# Designing a minibinder for dihydroneopterin aldolase

The target is dihydroneopterin aldolase from Alphaproteobacteria.

Target sequence: MKTGNALRISEIPHSGIHFEEMTVSLRDHVLSAMIGIHDHEQLAEQRIRVNLELSRLCPVTDHEPERNTFGIDSLADLVEAIVGEGHTNLVESLAEKIAACCLDIPLSKSVRVRVEKLDIIEDAASVGIEIERRNEMEMTQ

Starting minibinder: MPRSPRDIRIFLRLPSGARITPRRFAELFDVLIAEARAVSDPAEIRLEIINSDGDVLAQRVLRRQ

All structures here are predicted, and every effect on binding is computed from those models rather than measured.

## 1. F11->H and R13->Y

What happens when F11->H and R13->Y alter the binder's first strand?

Result: This variant is expected to be a weaker binder, so the starting design remains the current lead. F11 lies against target R114, E116, G128 and I129, and histidine trades that packing for contact with target E130, including a hydrogen bond. Tyrosine gives up R13's salt bridge to target E116 and its backbone hydrogen bond to A125. Backbone pairing with target G128 and S126 survives, and either replacement could be responsible.

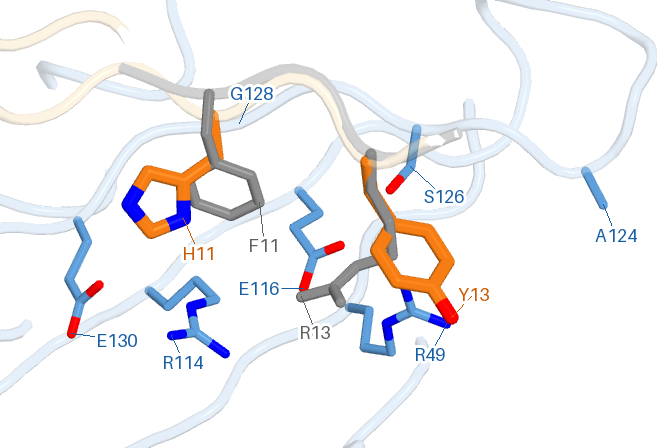
F11->H and R13->Y, with old side chains in gray, new ones in orange, and target residues including R114, E116 and E130 in blue. In every panel, a dashed line is a polar contact in that particular model; the text follows the consensus of the predictions, so the two can differ.

## 2. V31->R

How does V31->R, a positive charge in the binder's first helix, affect the design?

Result: Predicted binding is about the same, and the replacement is not kept. V31 has no lasting target contact, and arginine only grazes target H38. Binder R24 gains a salt bridge to target D123, without a net benefit.

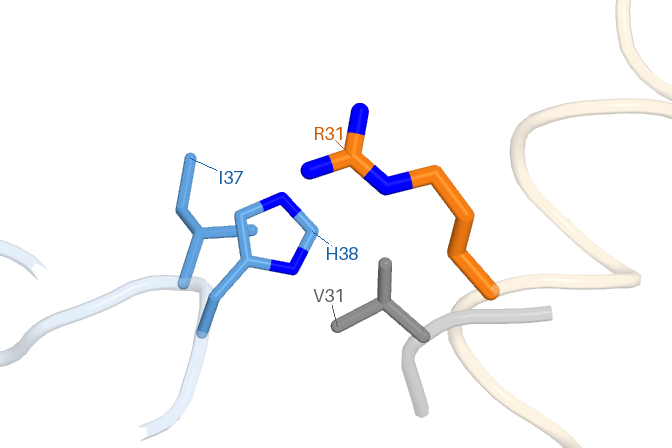
V31->R beside target I37 and H38.

## 3. L12->D

What does L12->D do to the binder's first strand?

Result: A much weaker binder is expected, so leucine stays. L12 rests against target A124 and V127, whereas the aspartate variant cannot be placed reliably on the target. These nonpolar neighbors probably suit a hydrophobic side chain and offer nothing to repay the cost of stripping water from a charge.

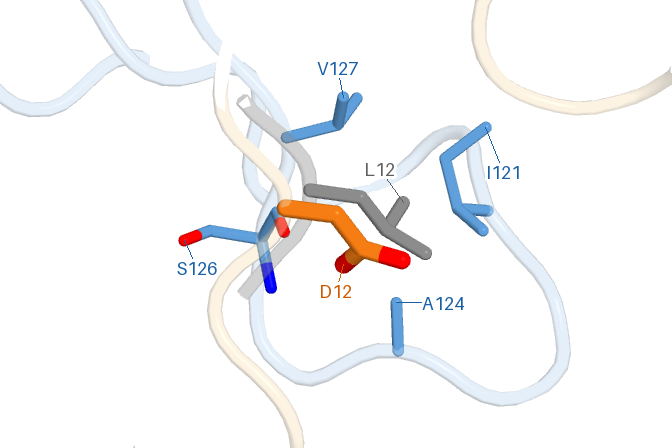
L12->D with target I121, A124, S126 and V127.

## 4. R3->K

Does R3->K, exchanging positive side chains in the binder's opening loop, matter?

Result: The variant is expected to bind about as well as the current lead, which stands. Neither residue holds a steady target contact. Binder L12 loses touch with target A124, and binder R13 with target A125, at no evident cost.

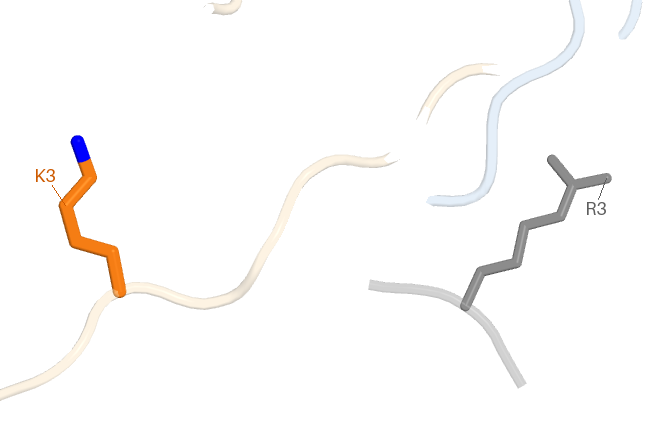
R3->K, with the old binder laid onto the new pose and no target residue close enough to draw.

## 5. M1->S and P15->K

What follows from M1->S at the binder's N-terminus and P15->K in the loop after its first strand?

Result: This variant is expected to be a stronger binder and becomes the current lead, carrying both replacements forward. K15 keeps proline's contacts with target D123, A124 and A125, and adds hydrogen bonds to the backbones of target E122 and D123. The D123 bond runs backbone to backbone. Proline is rigid and lacks an amide hydrogen, so replacing it may let the strand pairing extend. Position 1 has no steady contact either way, making K15 the likelier contributor, though the pair does not isolate it.

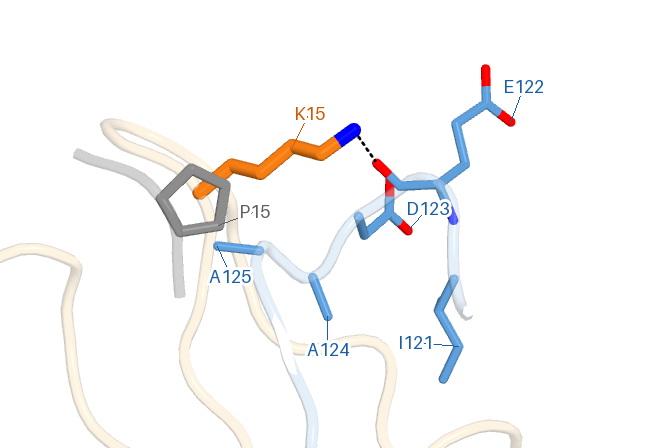
P15->K alongside target I121 through A125.

## 6. D7->E

What if D7->E lengthens the acidic side chain at the start of the binder's first strand?

Result: A stronger binder is expected, and E7 joins the current lead. Both residues make a backbone hydrogen bond to target R133, so the local contacts do not explain the gain. Elsewhere, binder E35 leaves target L90 for a salt bridge with K117 and contact with V127, while binder I20 meets target D123. Binder I8 and L28 lose contact with target E92 and V127, respectively. The benefit may come from this reseating.

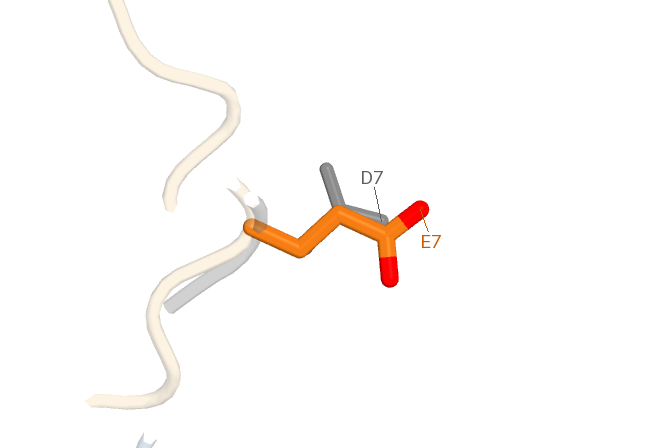
D7->E, with no target residue near enough to draw.

## 7. L28->F and D41->N

How does the binder fare with L28->F in its first helix and D41->N in the following loop?

Result: It is expected to be a weaker binder, and neither replacement is kept. F28 reaches target I121, where L28 has no steady partner, and position 41 stays off the interface. However, binder E35 loses target K117 and V127 and sits near the like-charged E92. The larger ring may shift the helix, though D41->N could also contribute.

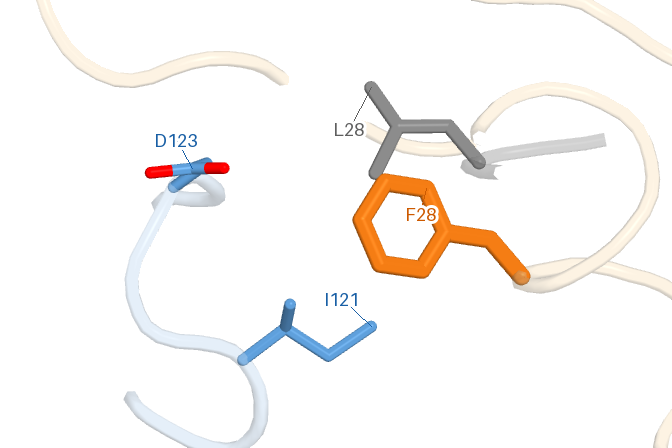
L28->F with target I121 and D123.

## 8. P2->N

What comes of P2->N, which removes a proline near the binder's N-terminus?

Result: Expected binding is essentially unchanged, and P2 stays. Asparagine permits a more flexible backbone, but neither residue settles against the target.

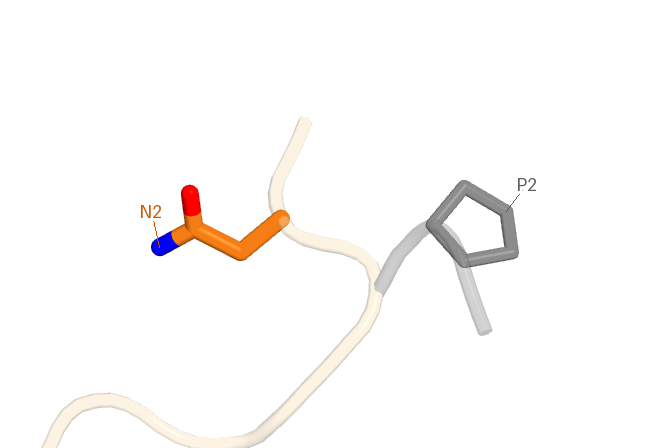
P2->N, with the old binder superimposed on the new pose and no target residue within drawing range.

## 9. Q59->E

Does Q59->E, adding a negative charge to the binder's third strand, make a difference?

Result: A binder of similar strength is expected, so the current lead stands. Neither side chain engages the target steadily, which probably explains the indifference.

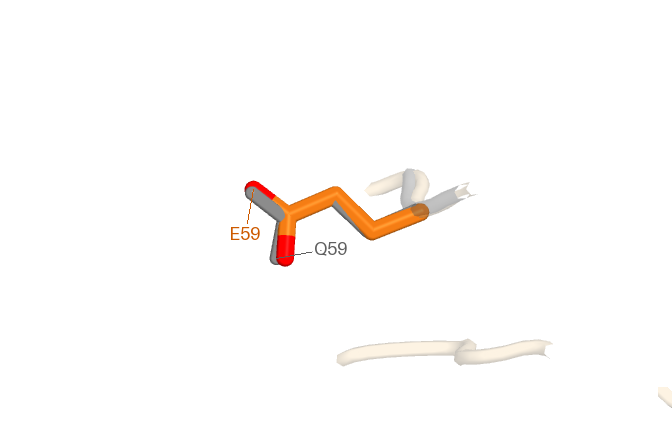
Q59->E, with no target residue close enough to show.

## 10. V31->I and A38->R

What happens when V31->I and A38->R enlarge side chains on the binder's first helix?

Result: Predicted binding stays about level, and neither is adopted. I31 leans on target I121, which valine only brushes. R38 keeps alanine's contact with target L90 and reaches target H38, but approaches the positive K117. Binder E35 also loses target V127, so gains and costs may cancel.

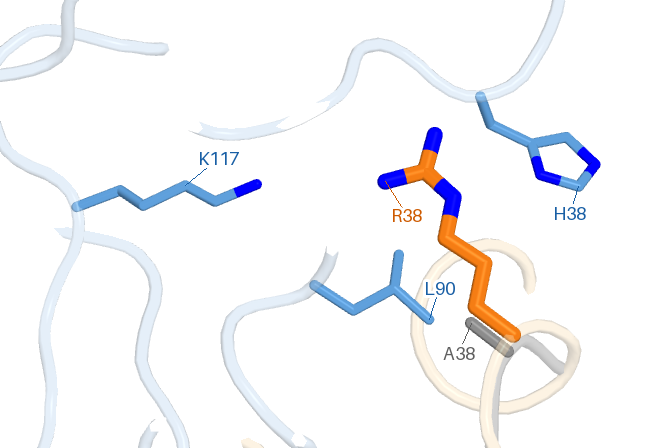
Binder A38->R among target H38, L90 and K117.

## 11. P2->N and R64->A

What is the effect of changing both ends of the binder with P2->N and R64->A?

Result: The variant is expected to be a comparable binder and is not carried forward. Neither the loop position nor the third-strand position has a persistent target partner, before or after.

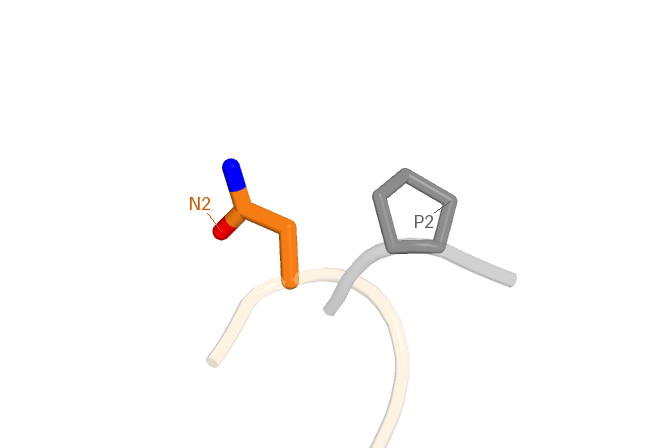
P2->N, with the old binder overlaid on the new pose and no target residue near enough to show.

## 12. L28->F and A38->R

How do L28->F and A38->R behave together in the binder's first helix?

Result: The pair is expected to give a weaker binder and is dropped. Here F28 finds no steady partner, and R38 only skims target L90, against which alanine sits firmly. Binder S40 gains a hydrogen bond to target E92, but binder E35 loses target K117 and V127. Both F28 variants share that loss, which casts suspicion on the ring without isolating it.

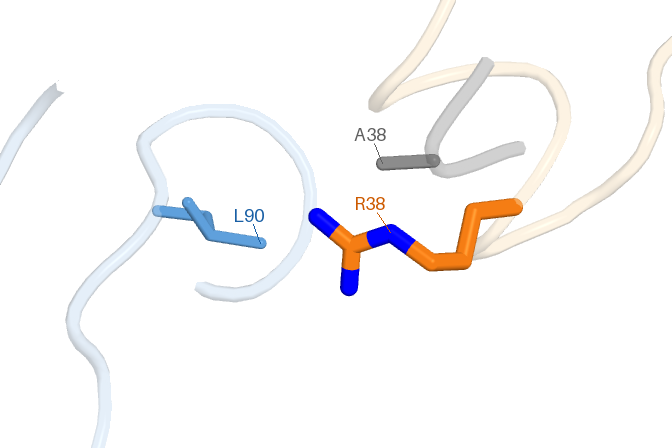
A38->R near target L90, with the old binder laid onto the new pose.

## 13. R6->A and K15->E

What if R6->A and K15->E change the charges in the loops flanking the binder's first strand?

Result: This variant is expected to be a much weaker binder, and the current lead stands. In the lead, R6 forms salt bridges with target E92 and E96, which alanine cannot make. E15 touches target A124 but loses lysine's hydrogen bonds to target E122 and D123, perhaps because those acidic residues repel it. Binder L12 also leaves target A124 and V127. The damage cannot be assigned to one replacement.

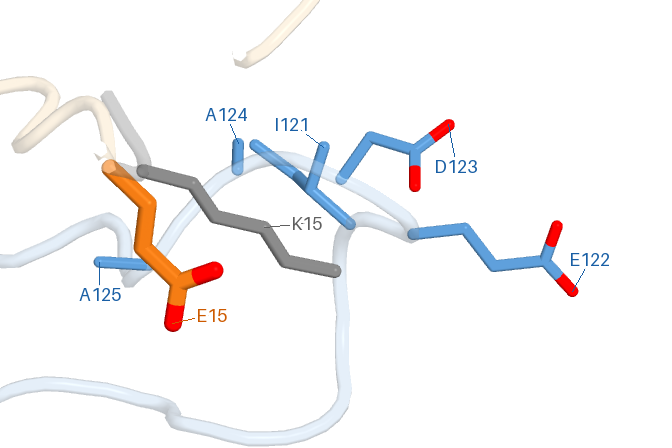
K15->E beside target I121 through A125.

## 14. K15->A and E35->I

What do K15->A in the binder's loop and E35->I in its helix do together?

Result: Binding is predicted to be about the same, and neither is kept. A15 retains contact and backbone pairing with target D123 but loses E122, A124 and A125. I35 exchanges glutamate's links to target K117 and V127 for nonpolar contact with target I37. Binder R24 gains a hydrogen bond to the backbone of target E122, possibly standing in for lysine's.

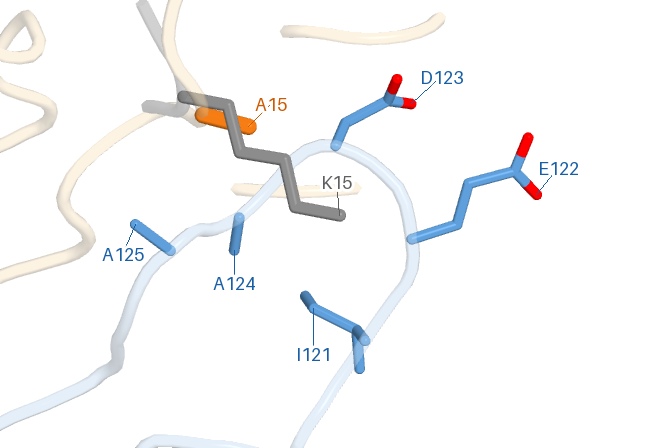
K15->A with target I121 through A125.

## 15. E7->D and L12->K

How does the binder's first strand respond to E7->D and L12->K?

Result: A much weaker binder is expected, so both are discarded. K12 forms a salt bridge with target E122 and still touches A124, but loses V127. D7 lacks the backbone hydrogen bond to target R133, and binder K15 loses its bond to target E122. Undoing D7->E probably costs something, but alongside L12->D, this suggests that position 12 tolerates neither charge.

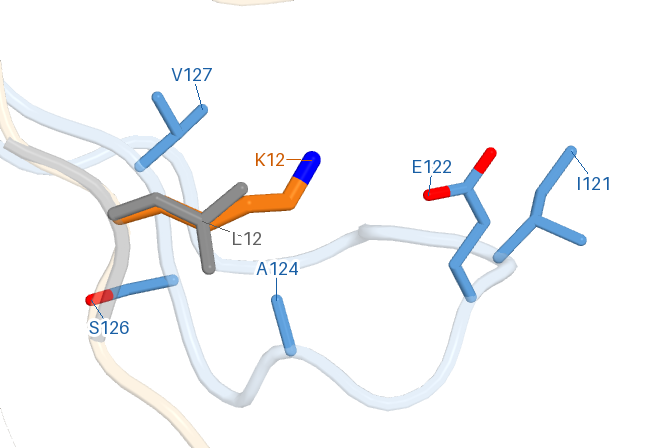
L12->K with target I121, E122, A124, S126 and V127.

## 16. R13->D and K15->W

What follows when R13->D reverses a charge on the binder's strand and K15->W puts a large ring in the adjoining loop?

Result: The variant is expected to be a weaker binder and is set aside. D13 keeps its backbone pairing with target A125 and S126, but faces target E116 with a like charge instead of a salt bridge. W15 preserves the hydrogen bonds to target E122 and D123 and adds one to A124. The charge reversal is thus the likelier cause, though it is not tested alone.

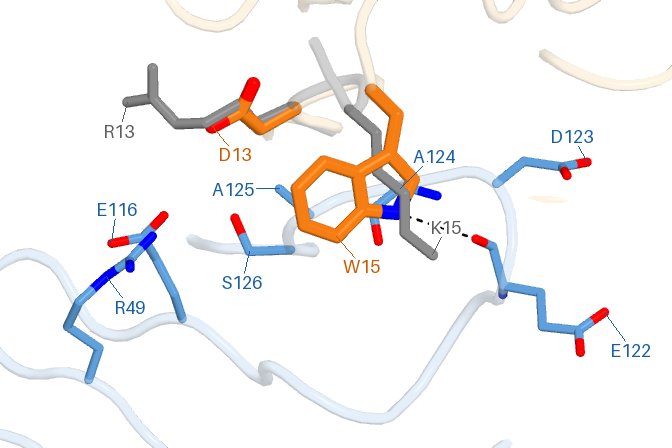
R13->D and K15->W with target R49, E116 and E122 through S126.

## 17. R6->H and L14->Y

What do R6->H in the binder's opening loop and L14->Y in its first strand bring?

Result: They are expected to make a weaker binder, leaving the current lead in place. H6 rests against target R133 but lacks arginine's salt bridges to target E92 and E96. Y14, like leucine, only brushes target D123 through A125. Binder E35 also loses target K117. Both variants lacking R6 fare poorly, suggesting that its bridges matter, although each carries another replacement.

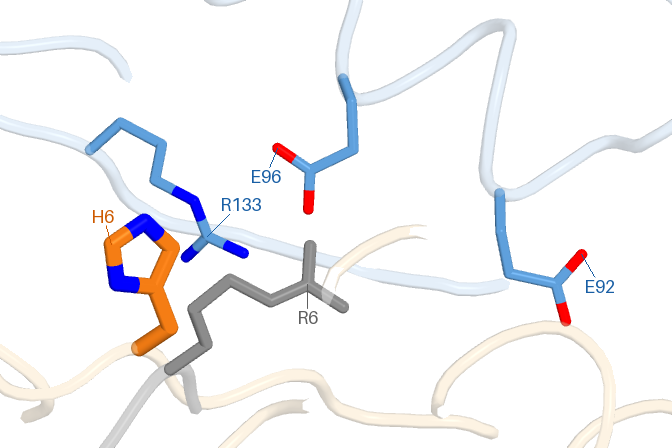
R6->H with target E92, E96 and R133.

## 18. K15->A

What does K15->A do to the binder on its own?

Result: It is expected to give a much weaker binder, so lysine stays. A15 merely grazes target D123, A124 and A125, and the hydrogen bonds to E122 and D123 disappear. Binder E35 also parts from target K117 and V127. In variant 14, the same alanine keeps the D123 backbone bond with no overall penalty. This suggests that holding the loop against the target matters more than lysine itself, and that E35->I somehow compensates there.

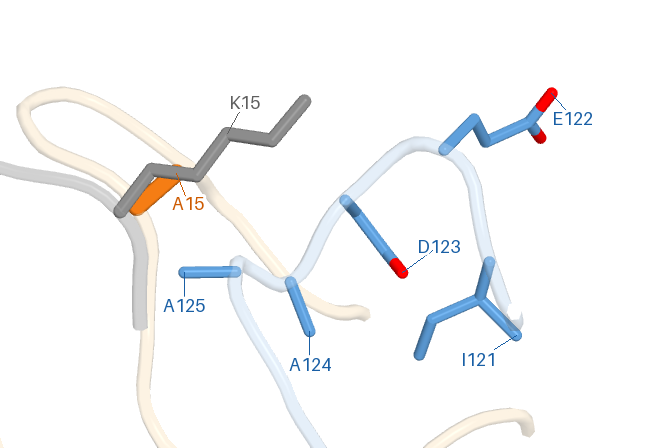
K15->A next to target I121 through A125.

## 19. E7->D and T21->G

What happens with E7->D in the binder's first strand and T21->G in the loop before its helix?

Result: A weaker binder is expected, and neither replacement is kept. D7 retains the backbone hydrogen bond to target R133, and position 21 has no steady contact either way. Binder I10 loses target I129, while binder E35 returns from target K117 and V127 to L90. That partly reverses the shift in variant 6, consistent with a preference for E7, though glycine's flexibility may contribute.

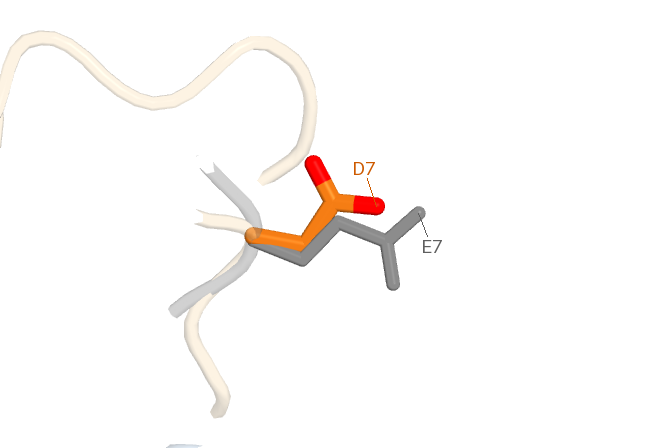
E7->D, with no target residue close enough to draw.

## What this target wants from a binder

The best design is variant 6, carrying M1->S, P15->K and D7->E. It is expected to be a much stronger binder than the start, and its interface is predicted with confidence.

Final sequence: SPRSPREIRIFLRLKSGARITPRRFAELFDVLIAEARAVSDPAEIRLEIINSDGDVLAQRVLRRQ

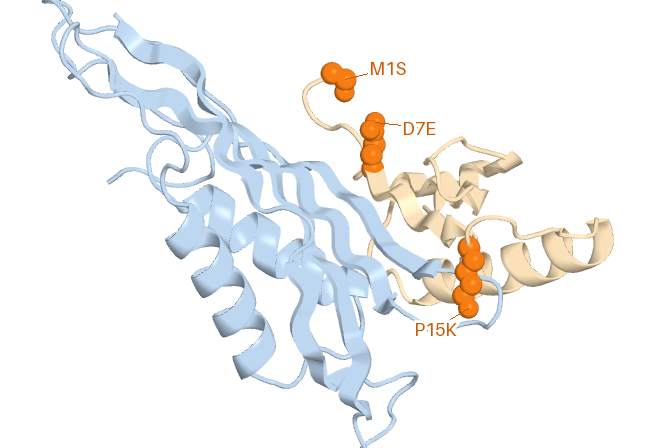
The final complex, with the target in pale blue, the binder in pale orange, and side chains that differ from the start as orange spheres.

The predictions favor a binder strand whose R9, F11 and R13 pair backbone to backbone with target E130, G128, S126 and A125. Hydrophobic I8, I10 and L12 cover the target's I131, I129, V127 and A124, while aromatic F11 lies across target R114 and E116. Long positive side chains meet the target's acids: binder R6 reaches E92 and E96, R9 reaches E130, R13 reaches E116, and R24 reaches D123.

At the strand's ends, the models prefer glutamate to aspartate at position 7, and a residue at 15 that maintains backbone bonding with target D123, as lysine does. In the helix, binder E35's bridge to target K117 accompanies the favored pose, although variant 14 manages without it.

Above all, the predictions argue against a charge at binder position 12 or loosening the loop at 15. Paired replacements also caution against giving up R6, F11 or R13, or placing phenylalanine at 28. The replacements tried at binder positions 2, 3, 31, 59 and 64 make little predicted difference.